User: How can a nanobody grip a site where acidic side chains lie among exposed backbone, arginines and tyrosines? The target is a DUF7574 domain-containing protein from an unclassified Microbacterium.

Target: MSTLDDHYIQFEGSDDLDFVPVVDVDLGESYEWDEFHAWYSPSRRAYFWASGAGCSCNSFADDLRSLDDFENGRARADVMAALNRYFDGQYYDRSQQRADALYTVNAFRPTEATR

Starting nanobody: EVQLVESGGGVVQPGGSLRLSCVASRIDSGIFRMAWYRQTPGNQRDWLATINSNGRTNYADSVKGRFTVSRDNAKNTVYLQMNSLRPEDTALYYCRDFKYYYWGQGTLVTVSS

Folding the sequences together gives this model.
């Protein structure tokens, strides 16, 4: 099951992507949203992630209209570094959400995703 | 190391215009997704606009039609053109990148008669 559909992400070719969910972070409060999401593609042997921010007037999916709108890297460490930078840049203290997100990425097993 | 530097703030009368710039320090990868925020004393930072690497934009309802974000990838710069300024636009304006997640130091905009 692809989490692209769970985030209402649709663009030309997106239905053909073999993205397996790795981590979902939603730091939204009040009418604003601030999100980070990551996936693993077994066929590409790579992680993909994206982040964004906005208000109730738009959504995370509005910023994702092609693969070029995602960052990518081949190693779990690339996602871990991106997550740490994302949390370092947060205005409010998000230590528990950071710990939970890092734990989730660290527990992900890409070899099981390729089976 | 990536640094973001905002500039272009100043004092302007209601109805006036200003153009803000956000310059990223030179690194190999260039700029990615960028956003503008603003903050008044004692309040949260408010998201205003996002520009994606291919130029697509989204705006908060409070500024849509008055503010325009643009980018110059050759200069690693993002702009915020602010028109029809109002006293409530008085704030410290920040840019934020969505690859390295740095913030600039902010540039002050004051709209007053």

Reply: It must offer polar groups partners to replace the water it displaces. Here, binder Arg33 hydrogen-bonds to target backbone, Arg96 pairs with target Asp34, and binder Trp47, Phe98 and Tyr101 cover the target's Ser51 to Cys55 strand. All structures and outcomes are computed, and none is backed by experiment. Numbering runs sequentially along each chain, without an antibody scheme.

User: What does F32M+R96K+F98Y do?

Reply: The calculation heavily disfavors it, finding no reliable binding arrangement. Originally, Phe32 in CDR1 rests against target Asp69 and Glu71, while CDR3 supplies the Arg96 salt bridge and Phe98 strand packing. All change together, so the blame cannot be assigned.

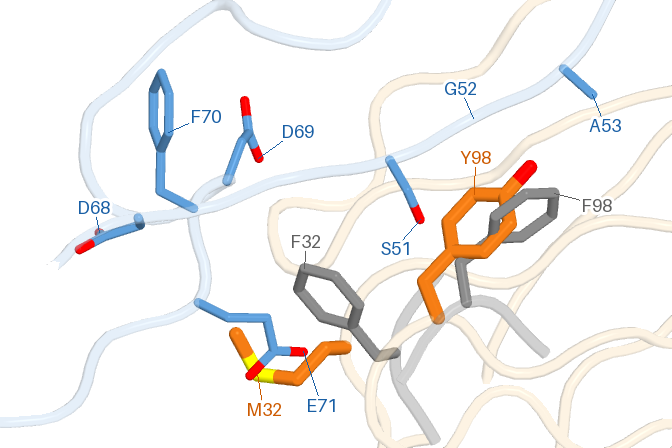
F98Y and F32M are shown near target Ser51, Ala53, Asp69 and Glu71, with old side chains gray, new ones orange and target residues blue. In every panel, a dashed line is a polar contact in that particular model; the text follows the consensus of the predictions, so the two can differ.

User: What about R56W in CDR2?

Reply: Predicted binding is stronger, and this becomes the working design. Arg56 forms a salt bridge with target Asp69 but also lies against the positive target Arg65. Tryptophan keeps that packing without the repulsion, which plausibly outweighs losing both the bridge and a hydrogen bond from binder Asn52 to target Asp63.

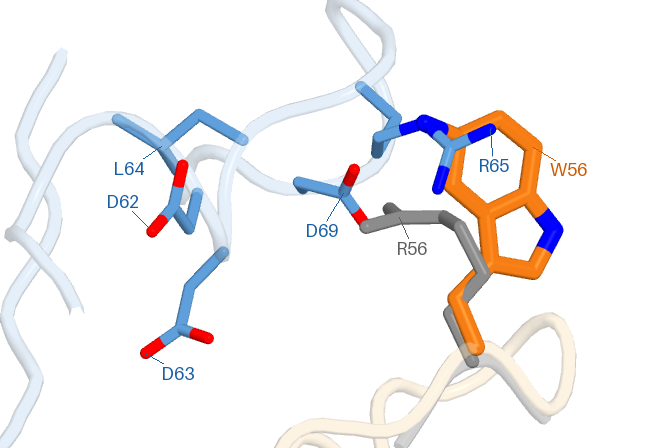
R56W is shown with target Asp63, Arg65 and Asp69.

User: And S53E, in the same loop?

Reply: Predicted binding is far weaker. Ser53 only grazes target Asp69, and the glutamate candidate cannot be placed with confidence. Repulsion between neighboring carboxylates is a likely cause.

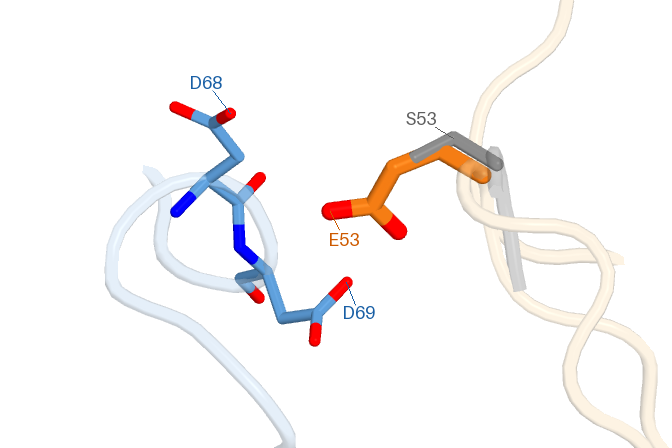
S53E is laid onto the earlier design's pose beside target Asp68 and Asp69.

User: How does T50A fare?

Reply: It is disfavored by the calculation. Thr50 in CDR2 lightly brushes target Ala53 and Asp63. Alanine makes no lasting contact, and binder Arg33 loses its hydrogen bond to the target Asp69 backbone, suggesting that threonine helps position nearby side chains.

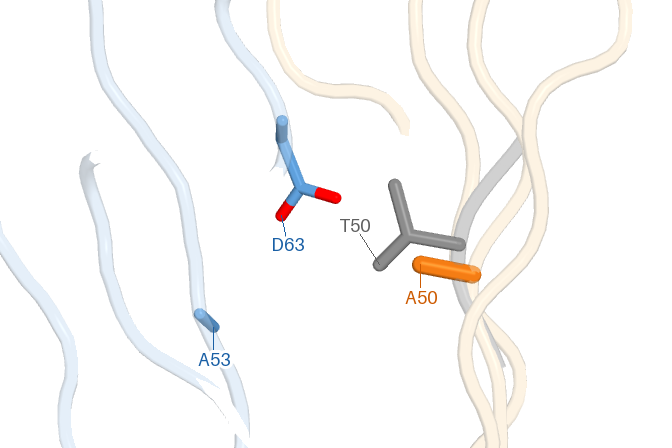
T50A is shown with target Ala53 and Asp63.

User: What happens with Y100R in CDR3?

Reply: Predicted binding drops sharply. Tyr100 has only glancing contact with target Arg85, yet the replacement leaves no dependable complex. Arginine may repel Arg85, or the ring may support the loop's shape.

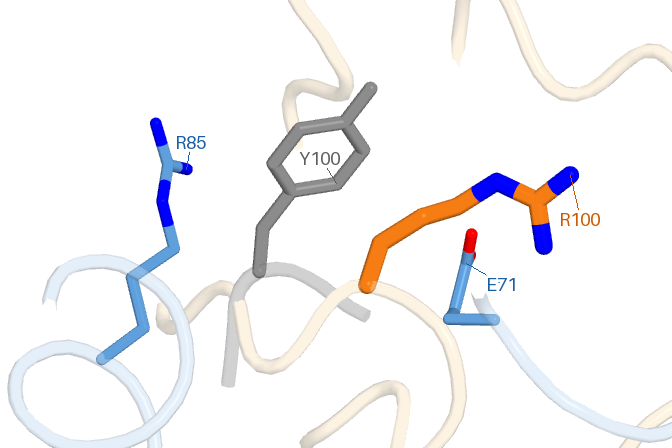
Y100R is shown with target Glu71 and Arg85.

User: And its neighbor, K99R?

Reply: The prediction is essentially unchanged, so Lys99 stays. Either cation packs against target Glu71 and forms a salt bridge with it, while the binder backbone keeps its hydrogen bond to target Arg85.

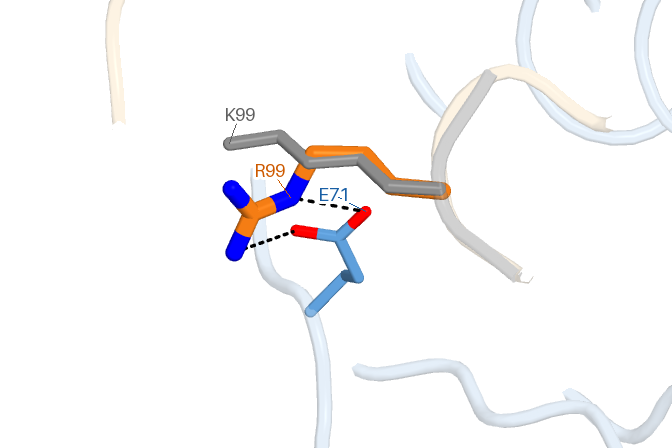
K99R is shown beside target Glu71.

User: What of N52H+S53A+K99R?

Reply: This candidate is strongly disfavored by the calculation. In the working design, Asn52 hydrogen-bonds to the target Asp63 backbone and Ser53 skims target Asp69; afterward, no convincing fit emerges. Since K99R alone is neutral, suspicion falls on the CDR2 replacements or the combination.

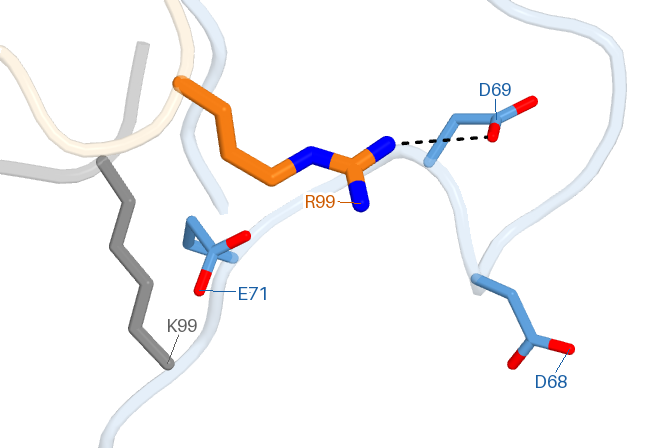
K99R is shown with target Asp68, Asp69 and Glu71.

User: How about F32H+Y100W+Y101P?

Reply: Much weaker binding is predicted, with no trustworthy placement. Tyr101 in CDR3 normally hydrogen-bonds to target Ser51 and packs against Ser51, Arg85 and Tyr86. Proline removes that phenol and constrains the backbone, but disturbing binder Phe32 and Tyr100 could also contribute.

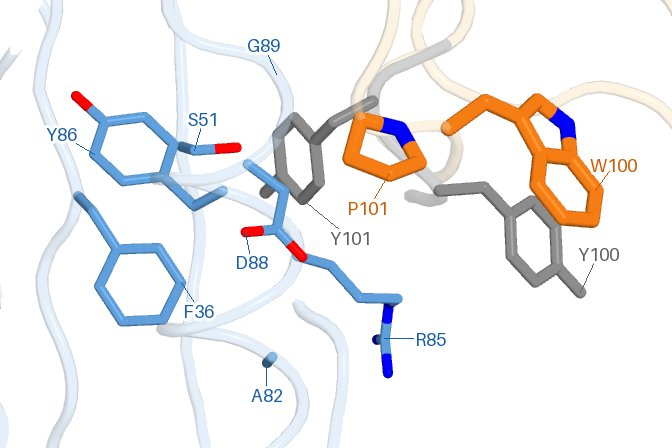
Y101P and Y100W are laid onto the earlier design's pose near target Ser51, Arg85 and Tyr86.

User: What does R96M do?

Reply: It weakens predicted binding. Uncharged methionine loses the salt bridge to target Asp34 and finds no stable partner. Binder Arg45 also loses its packing against target Tyr91, and binder Trp47 its backbone hydrogen bond to target Glu32. Gains elsewhere, including a bond from binder Trp56 to the target Asp62 backbone, apparently do not compensate.

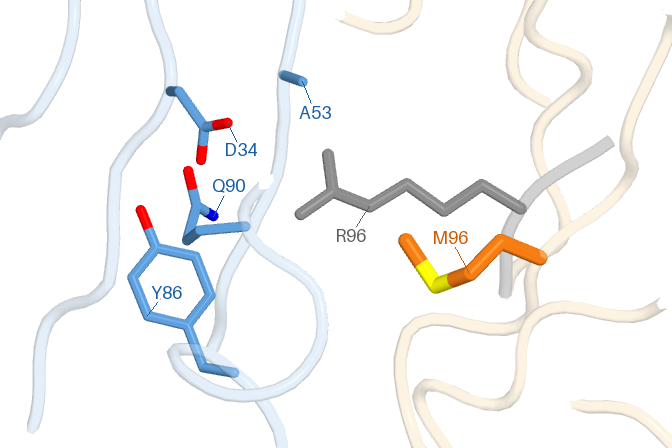
R96M is shown with target Asp34, Ala53, Tyr86 and Gln90.

User: And R33K in CDR1?

Reply: The calculation favors it, and it joins R56W in the working design. Arginine hydrogen-bonds to the backbone of target Ser51, Asp63 and Asp69. Lysine keeps the Ser51 bond, lies against Asp63 and forms a salt bridge with it. Direct charge pairing seems to suit this spot better than the backbone bonds it displaces.

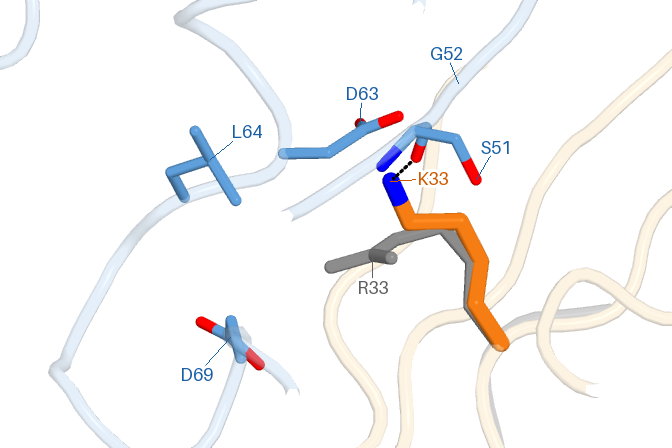
R33K is shown with target Ser51, Asp63 and Asp69.

User: What about S53R?

Reply: Predicted binding holds level, and the working design keeps serine. Despite its complementary charge, arginine merely skirts target Asp68 and Asp69, as serine does.

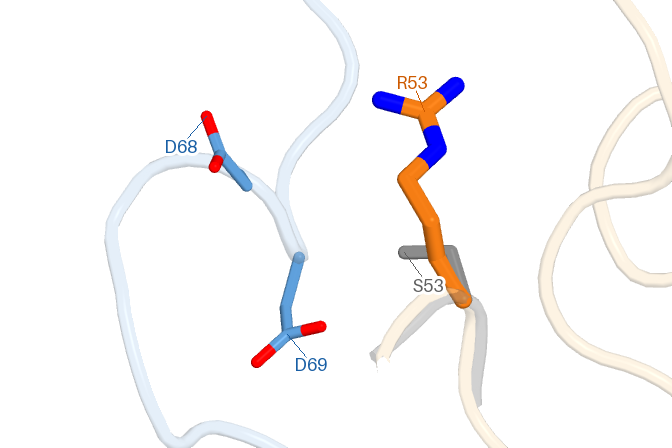
S53R is shown beside target Asp68 and Asp69.

User: How does S29D+S53R+K99H fare?

Reply: Stronger binding is predicted, and all three replacements enter the working design. Arg53 now hydrogen-bonds to the target Asp68 backbone. His99 trades lysine's salt bridge with target Glu71 for a hydrogen bond, retaining the packing there and its backbone bond to target Arg85. Position 29 in CDR1 makes no persistent contact before or after. S53R alone is neutral, and no single replacement can take the credit.

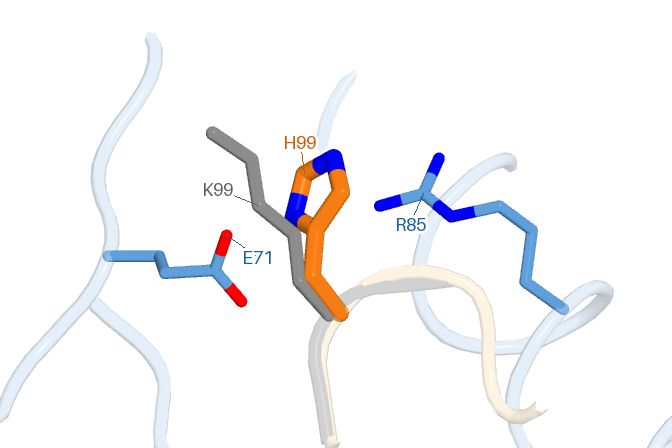
K99H is shown with target Glu71 and Arg85.

User: What does R96K do by itself?

Reply: The calculation finds little difference, so Arg96 stays. Lysine gives up the salt bridge and only brushes target Asp34, Gly89 and Gln90. Given methionine's result, a positive charge near Asp34 may matter more than the exact pairing.

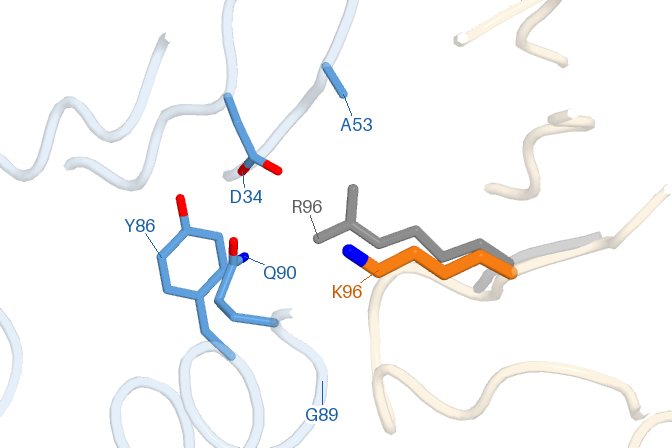
R96K is shown with target Asp34, Gly89 and Gln90.

User: And K33R+W56R+F98E?

Reply: Predicted binding falls steeply, and no credible complex forms. The candidate undoes two favored replacements, Lys33 at target Asp63 and Trp56 at target Arg65. It also swaps the ring covering target Ser51, Gly52 and Ala53 for a carboxylate, which is probably costly to bury, though that effect is not isolated.

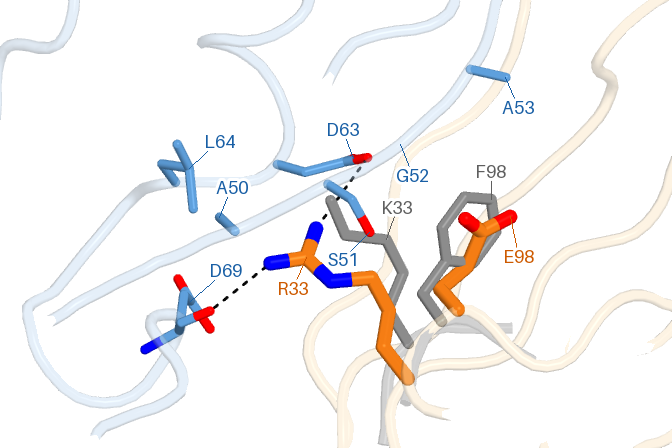
K33R and F98E are shown with target Ser51, Gly52, Ala53 and Asp63.

User: What about Y59N in CDR2?

Reply: It leaves predicted binding about the same and is not kept. Both side chains make only marginal contact with target Cys57, so the ring appears to add little there.

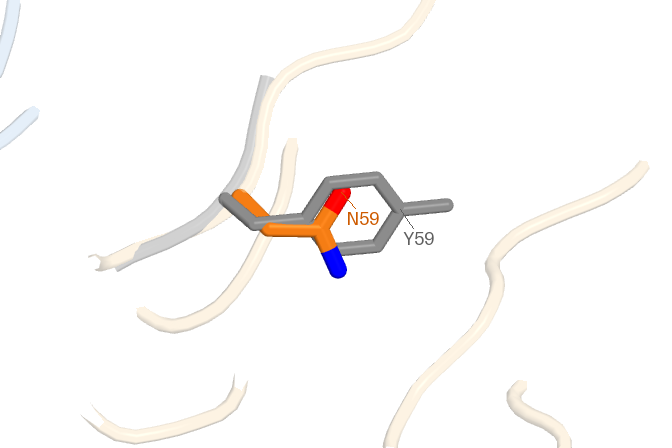
Y59N is shown with no target residue close enough to draw.

User: What happens with N52Y?

Reply: The calculation disfavors it. Asn52 hydrogen-bonds to the target Asp63 backbone and to target Asp69, whereas tyrosine bonds and packs with Asp63 alone. Binder Phe32 loses its packing against Asp69, and binder Lys33 against Asp63, suggesting that the larger ring crowds its neighbors.

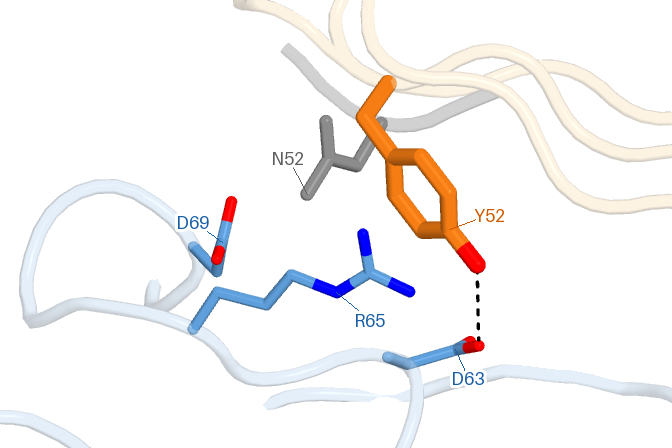
N52Y is shown with target Asp63, Arg65 and Asp69.

User: Which design comes out best overall?

Reply: The one carrying S29D+R33K+S53R+R56W+K99H, which has a confidently modelled interface and far stronger predicted binding than the start.

Its sequence: EVQLVESGGGVVQPGGSLRLSCVASRIDDGIFKMAWYRQTPGNQRDWLATINRNGWTNYADSVKGRFTVSRDNAKNTVYLQMNSLRPEDTALYYCRDFHYYYWGQGTLVTVSS

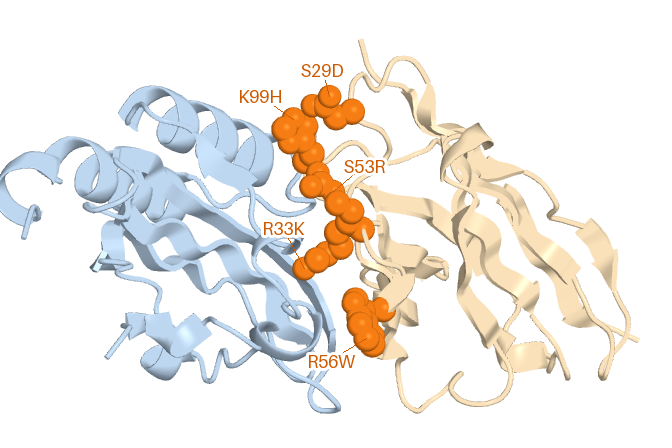
The whole final complex is shown with the target pale blue, the binder pale orange and side chains that differ from the start as orange spheres.

User: What does this target want from a binder?

Reply: The predictions favor well-placed cations: lysine at binder position 33 for target Asp63, and arginine or lysine at 96 near target Asp34. They also favor tryptophan at 56 against target Arg65, and compact, polar Thr50 and Asn52 in the binder. Binder Arg53 and His99, favored together with Asp29, supply hydrogen bonds to target Asp68 and Glu71.

The modelled interface also rests on aromatics. Binder Phe32 lies against target Asp69 and Glu71, while binder Trp47, Phe98 and Tyr101 cover the Ser51 to Cys55 target strand, although none is tested alone. Binder framework residues Gln39, Gln44 and Arg45 engage target Tyr91 and Tyr92.

The predictions argue against glutamate at binder position 53, arginine at 56 or 100 near the target's own arginines, a bulky ring at 52, trimming 50 to alanine, and removing the positive charge at 96.